Mutating a nanobody against sulfur reduction protein DsrE

The target was the sulfur reduction protein DsrE from Thermodesulfobacteriota, or possibly one domain of it. The site was a patch of helices and loops mixing hydrophobic side chains, glycines and several acidic residues.

Target sequence: MEKQKLLFILSKGFEKSGGATRAMQFASIAAQTGNHVEVFLIDDAIHWAQIGMAEGIRSSTGEHLKDLLDDLIVHKSPIHVCKACADKRLISPDDLIEGAKISSGADLVKMMVDPEYKVFTF

Starting nanobody (VHH): QVQLQESGGGLVQAGSSLRLACAATGSISYIYNMGWYRQAPGKQRGMVAIIPRGGRTFYADSVKGRFTISRDNAKNTVYLQMNSLKPEDTATYYCHAMVSPSRGRKDDVKAYWGQGTQVTVSS

Co-folded model of the target and the binder:
């Protein structure tokens, strides 16, 4: 089965937590099925990588956002937090979960222009 | 080891107010955030409000404008002021905290939960 490279860009925060959880579920499933998955968080979605924020977020069908993030980390799927978005919100690397990292817009665009990546926005 | 102790729950009529408090005690060095979660019978535990050490607070849509979370870092205590209570707010309310030995020790961060306090809102 051919391995794919998938980039998931999430922009929605707590007002759309169900949609964010669903997107994270698809990313987790893709990683579990052997694909290379990158998750890039921008705008209010960066709070999903902030320590403690995903703990109580469940989709209407029961998927737990914290568990989905942990699964991505177990599969070595990078979780990127937009630097400009974090700086504006006064979020430092020390405030992020283990396995998340601060990344630049240049890091994002490098993946977006790479023809091997399939890019999805949520 | 950290213990979270909730207080302030009870049985009230719709439209009333309650104030919950949760104190963290024990071997506490650094608390990243504190929050309130709730679970009604037959439902899953869900976020009500989260207060990080700094920055903005976060609320579930169902409680915005009615509930206010606040925090006293000197006392390691989080509060939830619950106004205009509705029967749908009936749940066990759990305190939550993310704690580490020191800031920046992310591999040592642990989640702690309180035992829960019951809030029952009659119509």
């Amino acid at each position: 089965m051919e391995k794919q490279k998938l980039l998931f860009i999430l922009s929605k925060g707590f007002e759309k937590s169900g949609g964010a959880t669903r997107a994270m579920q698809f990313a987790s499933i893709a990683a579990q099925t052997g694909n290379h998955v990158e998750v890039f968080l921008i705008d209010d979605a960066i709070h999903w990588a902030q320590i403690g924020m995903a703990e109580g977020i469940r989709s209407s069908t029961g998927e737990h956002l914290k568990d989905l993030l942990d699964d991505l980390i177990v599969h070595k799927s990078p979780i990127h937090v937009c630097k400009a978005c974090a700086d504006k919100r006064l979020i430092s690397p020390d405030d992020l979960i283990e396995g998340a990292k601060i990344s630049s817009g240049a890091d994002l665009v490098k993946m977006m222009v790479d023809p091997e990546y399939k890019v999805f926005t949520f | 080891q950290v213990q979270l102790q909730e207080s302030g729950g009870g049985l009230v009529q719709a439209g009333s107010s309650l104030r919950l408090a949760c104190a963290a005690t024990g071997s506490i060095s650094y608390i990243y955030n504190m929050g309130w979660y709730r679970q009604a019978p037959g439902k899953q535990r869900g976020m009500v409000a989260i207060i990080p050490r700094g920055g903005r607070t976060f609320y579930a849509d169902s409680v915005k404008g009615r509930f206010t979370i606040s925090r006293d870092n000197a006392k390691n205590t989080v509060y939830l002021q619950m106004n205009s209570l509705k029967p749908e707010d009936t749940a066990t309310y759990y305190c939550h905290a993310m704690v580490s030995p020191s800031r920046g020790r992310k591999d040592d961060v642990k989640a702690y939960w309180g035992q829960g306090t019951q809030v029952t809102v009659s119509s």

All structures and binding outcomes here came from prediction, and none was measured. Residues are numbered sequentially along each chain, not by an antibody scheme. Each mutant was made from the baseline, the best design up to that point, and compared with it.

Introducing Arg105→Leu in CDR3 was predicted to leave binding about intact. Neither side chain held a steady contact with the target, which probably explains why the charge was dispensable. The binder's Asp107 came near the like-charged target Glu98, at no evident cost. The baseline stayed as it was.

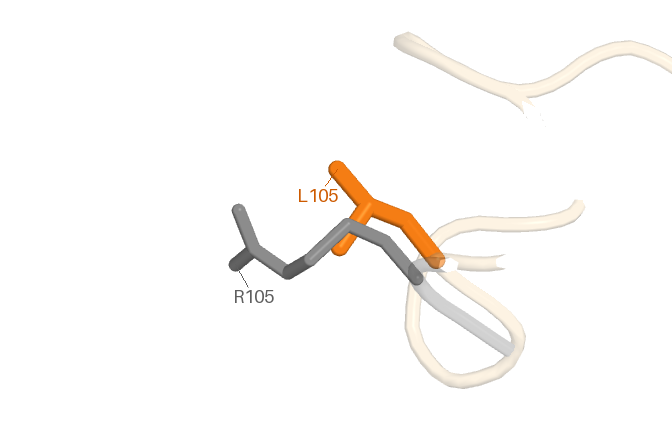
Arg105→Leu, with no target residue near enough to draw; close-ups show the old side chain in gray, the new one in orange and target residues in blue. The close-ups each come from a single predicted structure, whose polar contacts are dashed; a bond that most other predictions lack is treated as absent in the text.

For Gly54→Ala in CDR2, the predicted binding outlook was positive, and this mutant became the baseline. Neither residue made steady contact with the target. Elsewhere, the binder's Arg103 lost its hydrogen bond to target Ser92 and its salt bridge with Asp95, and Val109 eased off target Ile51. The contacts did not explain the gain, though alanine may have steadied the loop by restricting its backbone.

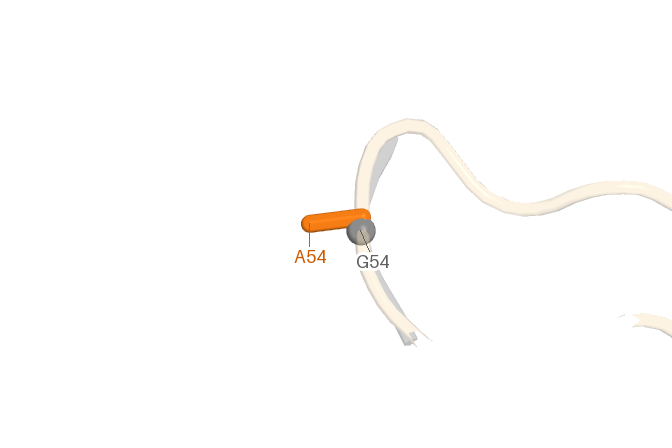
Gly54→Ala, with no target residue close enough to appear.

Against the baseline, Tyr32→Gln + Phe58→Asp was predicted to make a far poorer binder. In the baseline, Tyr32 in CDR1 rested on target Ile51, and Phe58 in CDR2 lay against Phe14, His47 and Met53. The mutant could not be placed reliably on the target. A carboxylate is a poor substitute for a ring in such a hydrophobic cluster, but the two mutations were not separated.

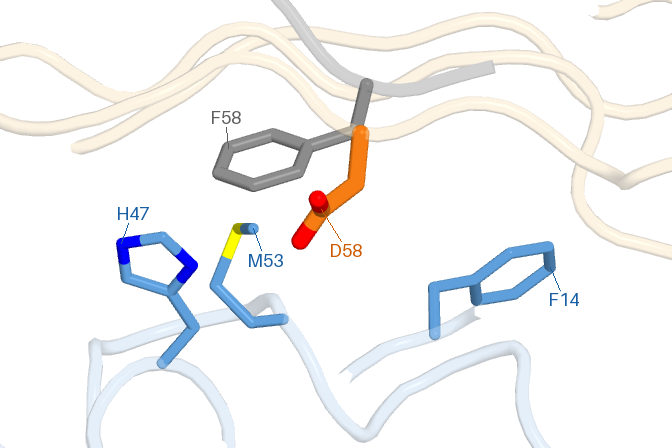
Phe58→Asp beside target Phe14, His47 and Met53.

With Lys106→Arg in CDR3, the computed verdict for binding was essentially no change. Lysine lay along target Ile51, Asp94 and Glu98 and hydrogen-bonded to the backbone of Pro93 and Leu96. Arginine kept all of this and added a bond to the Ile97 backbone. Either long, positive side chain seemed able to serve these carbonyls, and the baseline kept lysine.

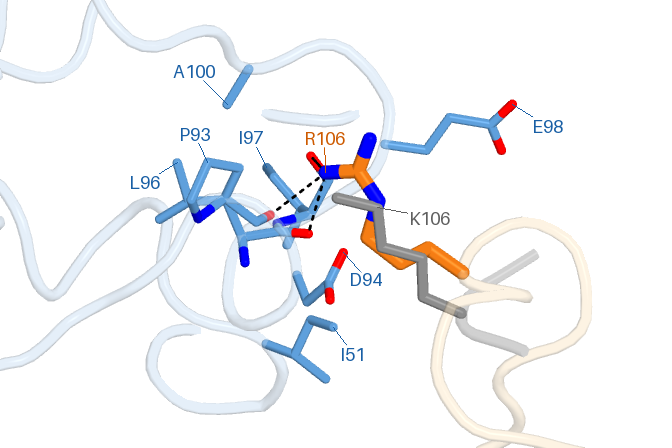
Lys106→Arg among target Ile51, Pro93, Asp94, Leu96, Ile97 and Glu98.

His96→Tyr + Lys106→Arg probably left the nanobody binding less tightly, according to the prediction. At position 96 in CDR3, histidine's contact with target Glu55 gave way to a tyrosine hydrogen bond to the Gly52 backbone. Arg106 kept the bonds to target Pro93 and Leu96 and formed a salt bridge with Glu98. Since arginine alone had been neutral, the larger ring at 96 was the likelier cause.

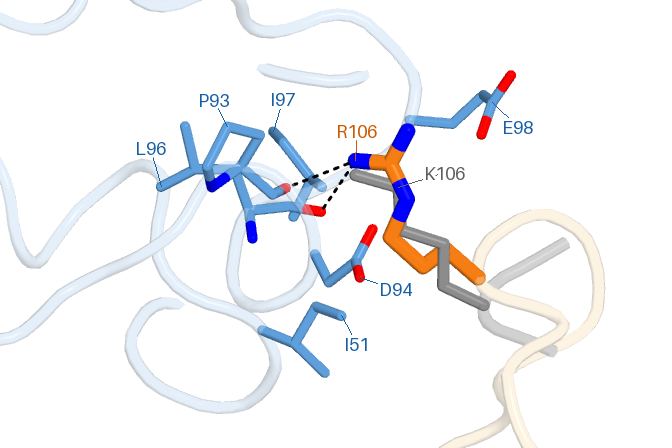
Lys106→Arg in the double mutant, with target Ile51, Pro93, Asp94, Leu96 and Glu98.

Once Tyr32→Phe + Ala111→Leu was introduced, the modelled interaction weakened sharply. Phe32 still rested on target Ile51, and Leu111 in CDR3 pressed against Glu55, which alanine had only grazed. However, the binder's His96 lost its contact with Glu55, and Met98 came away from Ile51. Leucine may have crowded its neighbours while offering an acidic residue only hydrocarbon, although the missing tyrosine hydroxyl could also have mattered.

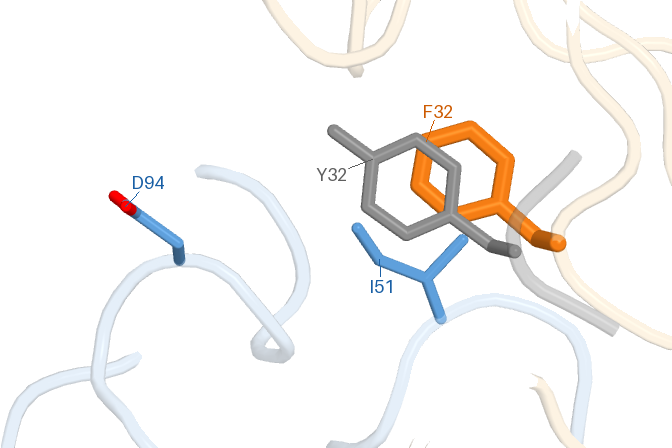
Tyr32→Phe next to target Ile51 and Asp94.

Introducing Met98→His + Lys106→Asn, both in CDR3, was predicted to lower binding greatly. His98 kept methionine's contacts with target Ile51, Gly52 and Glu55, and both it and His96 hydrogen-bonded to Glu55. Asn106 held no steady contact, probably being too short to reach lysine's partners. The new hydrogen bonds evidently did not compensate, though His98 may have carried a cost of its own.

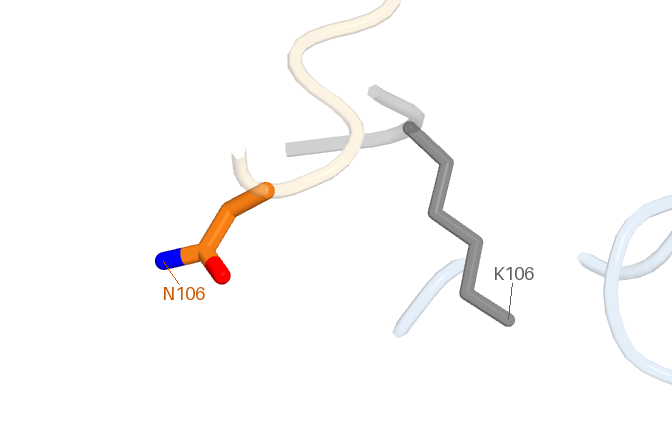
Lys106→Asn, with the old binder laid onto the new pose and no target residue within drawing range.

The predicted binding outlook for Asn33→Trp + Phe58→Glu was strongly negative. Asn33 in CDR1 had hydrogen-bonded to the backbone of target Ile51 and sat against Gly52, a close approach that probably left little room for tryptophan. Glutamate also put a charge where Phe58 had met the hydrophobic cluster. No dependable pose emerged, and either mutation could have been responsible.

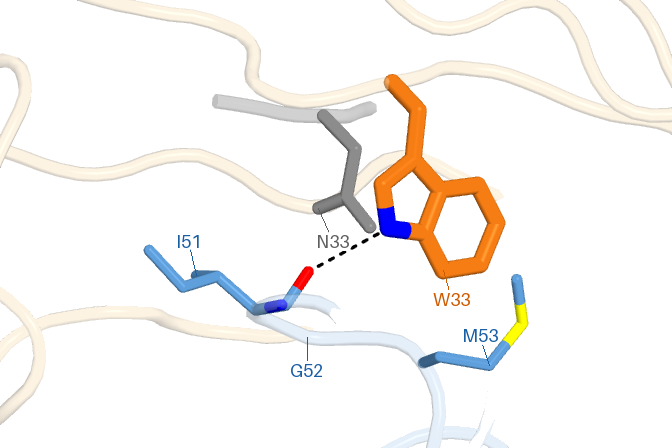
Asn33→Trp with target Ile51, Gly52 and Met53.

Relative to the baseline, Asn33→Tyr + Phe58→Ala was expected to give a much poorer binder. Again the placement was uncertain. No charge was added this time, so charge alone could not account for all the losses involving position 58. A bulky ring against the target backbone, the removal of the ring facing target Phe14, His47 and Met53, or both, remained plausible causes.

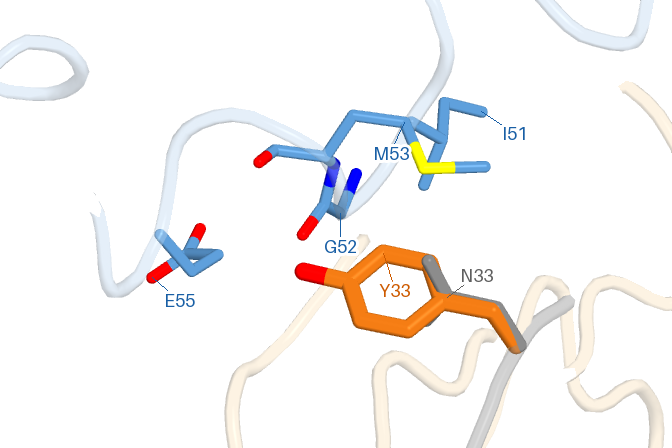
Asn33→Tyr laid onto the earlier design's pose, with target Ile51, Gly52, Met53 and Glu55.

With Ile50→Leu + Asp107→Ser, the computed verdict for binding was improvement, and both mutations joined Ala54 in the new baseline. Leu50 in CDR2 kept isoleucine's contacts with target Phe14 and Met53. In CDR3, Asp107 had just brushed target Glu98, whereas Ser107 made a backbone hydrogen bond with it. The binder's Asn33 moved its hydrogen bond from the Ile51 backbone to that of Gly52, and Pro52 gained contact with target Gln50. Relief of charge repulsion and a better hydrophobic fit were both plausible, and neither mutation was tested alone.

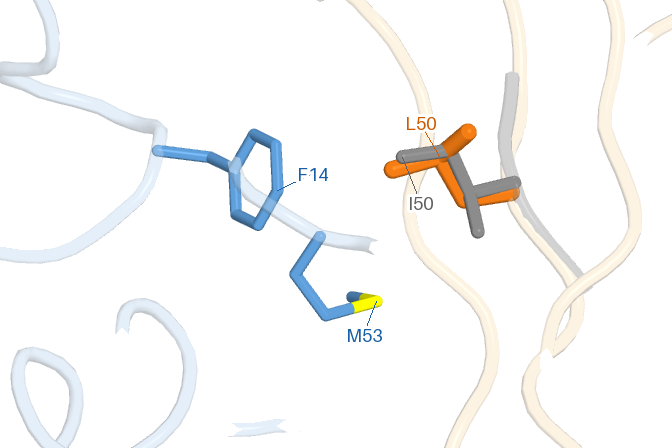
Ile50→Leu against target Phe14 and Met53.

Tyr32→Thr + Arg56→Ser was predicted to leave the nanobody binding less tightly. Threonine scarcely reached target Ile51. Arg56 in CDR2, which had formed a salt bridge with target Asp44 in the starting design, only skimmed it in this baseline, and serine made no steady contact. The binder's Asn33 returned to the Ile51 backbone, and Pro52 left Gln50. Thinner coverage at both positions may have loosened the fit.

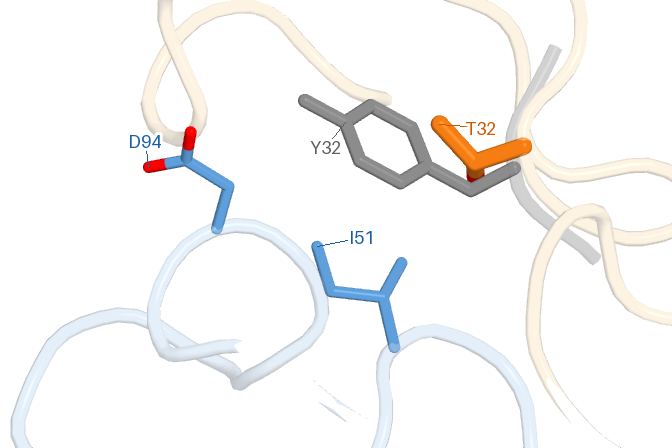
Tyr32→Thr near target Ile51 and Asp94.

Once Pro52→Tyr + Ala111→Lys was introduced, the predicted interaction weakened. Tyr52 in CDR2 kept proline's contacts with target Gln50 and Met53 and hydrogen-bonded to the backbone of Ile51 and Met53, while Lys111 lay against Glu55. But the pose shifted: the binder's Asn33 lost Gly52, Leu50 lost Phe14, and Arg56 approached the like-charged Arg89. The larger side chains seemed to gain their contacts by displacing established ones.

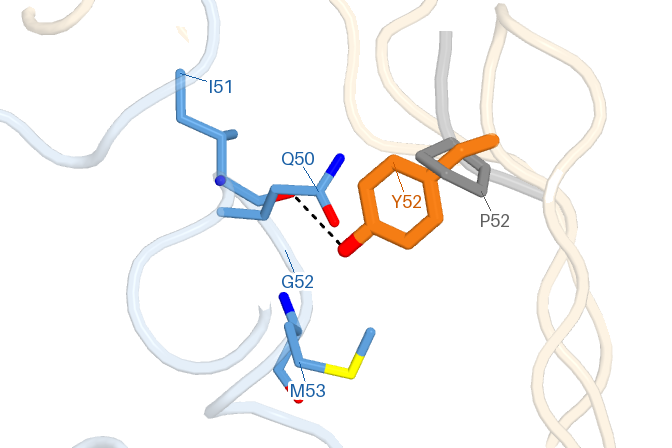
Pro52→Tyr with target Gln50, Ile51, Gly52 and Met53.

Introducing Pro52→Ile + Lys106→Glu was expected to lower binding severely. Ile52 touched target Met53 but not Gln50. Glu106 lost the bonds to the Pro93 and Leu96 backbone, since a carboxylate cannot donate to carbonyls. It found a salt bridge with target Lys66 and a bond to the Glu98 backbone, but sat near the like-charged Glu55. The pose shifted, and the binder's Asn33, Ala54 and His96 all lost contacts. How the cost divided between the mutations was unclear.

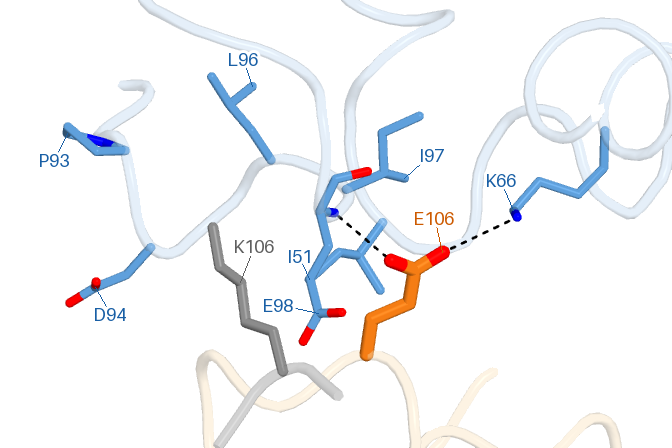
Lys106→Glu among target Ile51, Lys66, Pro93, Leu96, Ile97 and Glu98.

For Lys106→Pro, the modelled binding outlook was negative. Proline lost the contact with target Ile51 and the bonds to Pro93 and Leu96, and the return of the binder's Arg56 salt bridge with Asp44 did not make up for it. This single mutation suggested that position 106 needed reach and a hydrogen-bond donor, though proline may also have altered the loop.

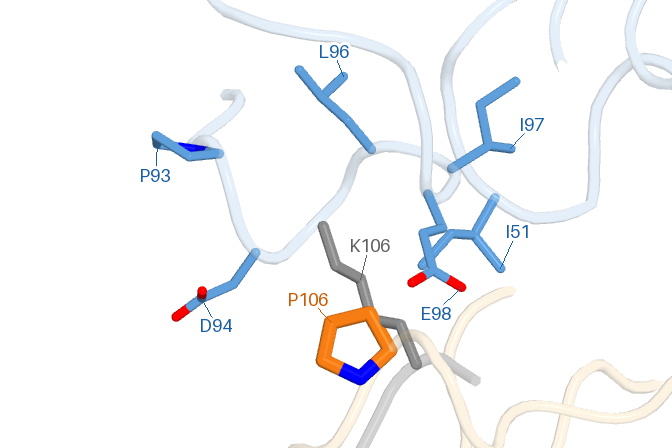
Lys106→Pro facing target Ile51, Pro93, Asp94 and Leu96.

Against the baseline, Tyr32→Asn was predicted to give a roughly unchanged binder. Asparagine still rested on target Ile51, although the binder's Pro52 lost contact with Gln50. An aromatic ring was apparently unnecessary here, which pointed toward the partner mutations in the earlier position 32 pairs without settling the matter. The baseline retained tyrosine.

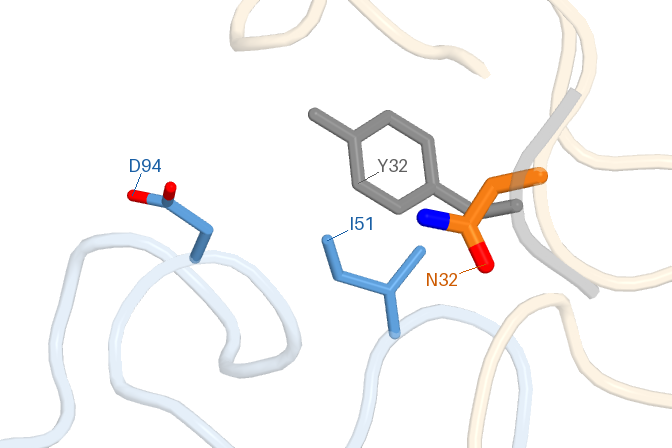
Tyr32→Asn alongside target Ile51 and Asp94.

With Lys106→Tyr, the computed verdict for binding was impairment. The ring lay against target Ile51 and Glu98 but made neither of lysine's backbone hydrogen bonds. The binder's Arg56 again paired with Asp44, while Pro52 left Gln50. Covering Ile51 thus seemed insufficient without a flexible, positive side chain able to reach the carbonyls.

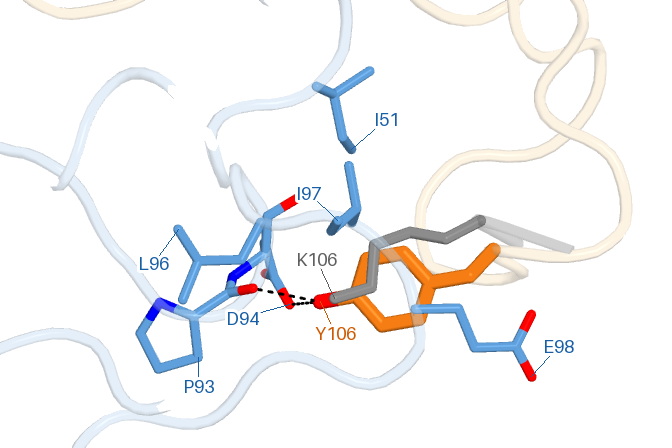
Lys106→Tyr with target Ile51, Pro93, Leu96 and Glu98.

By prediction, Pro52→Arg left the nanobody binding far less tightly. Arginine kept the contacts with target Gln50 and Met53 and added a hydrogen bond to the Ile51 backbone and a salt bridge with Asp95. The binder's Arg56 also engaged Asp44 and His47. Yet Asn33 lost Gly52, Leu50 lost Phe14, and Ala54 lost its backbone hydrogen bond with Gln50. Every replacement of Pro52 had coincided with Asn33 leaving Gly52, suggesting that compact, rigid proline let its neighbours sit close.

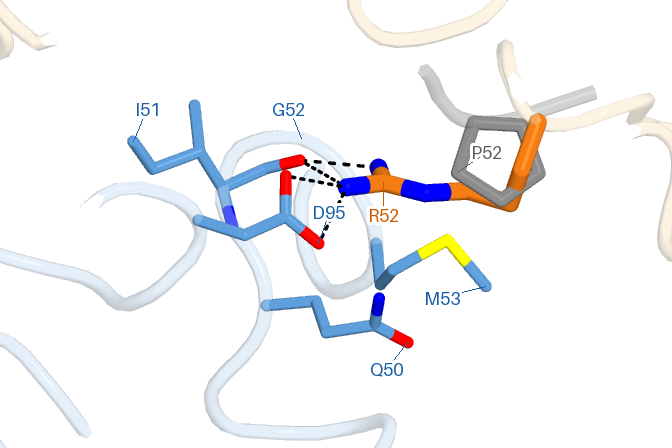
Pro52→Arg with target Gln50, Ile51, Gly52, Met53 and Asp95.

Once Ala54→Ile + Val109→Ile was introduced, the modelled interaction weakened. Ile54 gave up the backbone bond with target Gln50 for a faint touch on Leu90. Ile109 in CDR3 settled against target Ile51, but the binder's Lys106 lost its own contact there, and Pro52 left Gln50. Arg56 regained its salt bridge with Asp44. Added bulk at either position may have pushed neighbours aside.

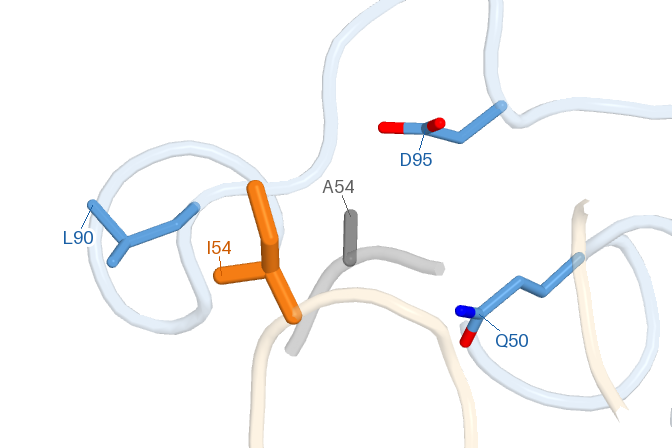
Ala54→Ile near target Gln50, Leu90 and Asp95.

The best design overall carried Ile50→Leu + Gly54→Ala + Asp107→Ser. It was predicted to bind far better than the starting nanobody, with a confidently modelled interface.

Final sequence: QVQLQESGGGLVQAGSSLRLACAATGSISYIYNMGWYRQAPGKQRGMVALIPRAGRTFYADSVKGRFTISRDNAKNTVYLQMNSLKPEDTATYYCHAMVSPSRGRKSDVKAYWGQGTQVTVSS

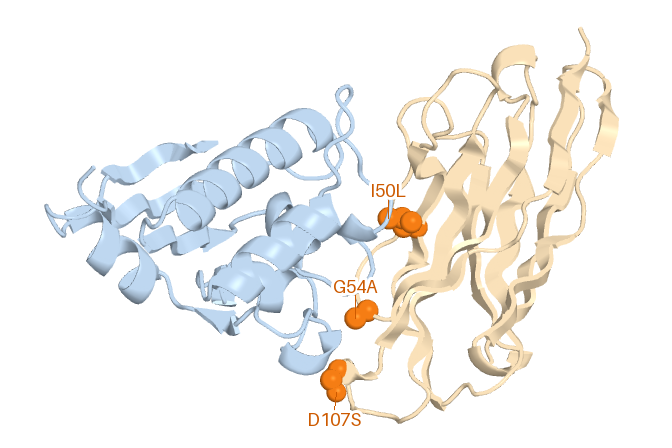
The whole final complex, with the target in pale blue, the binder in pale orange and the side chains that differ from the start as orange spheres.

The predictions favored a binder that covered target Phe14, His47 and Met53 with hydrophobic side chains, here Leu50 and Phe58, supported by framework Met47. Along target Gln50 to Gly52 they favored compact residues: the binder's Asn33, Pro52 and Ala54. His96 and Met98 covered target Glu55, with a small alanine at 111 nearby. Position 106 did best with lysine or arginine donating to the target's Pro93 and Leu96 backbone, and the best design had neutral serine at 107 beside target Glu98. Position 32 accepted tyrosine or asparagine against target Ile51, and 105 tolerated leucine.

The clearest changes to avoid were arginine at 52 and proline or tyrosine at 106. Bulk at 33, 54, 96, 109 or 111 and loss of the ring at 58 were also disfavored, though only in paired mutations. Extra salt bridges and hydrogen bonds did not improve predicted binding when they came at the expense of the close fit around target Phe14 and Gln50 to Met53.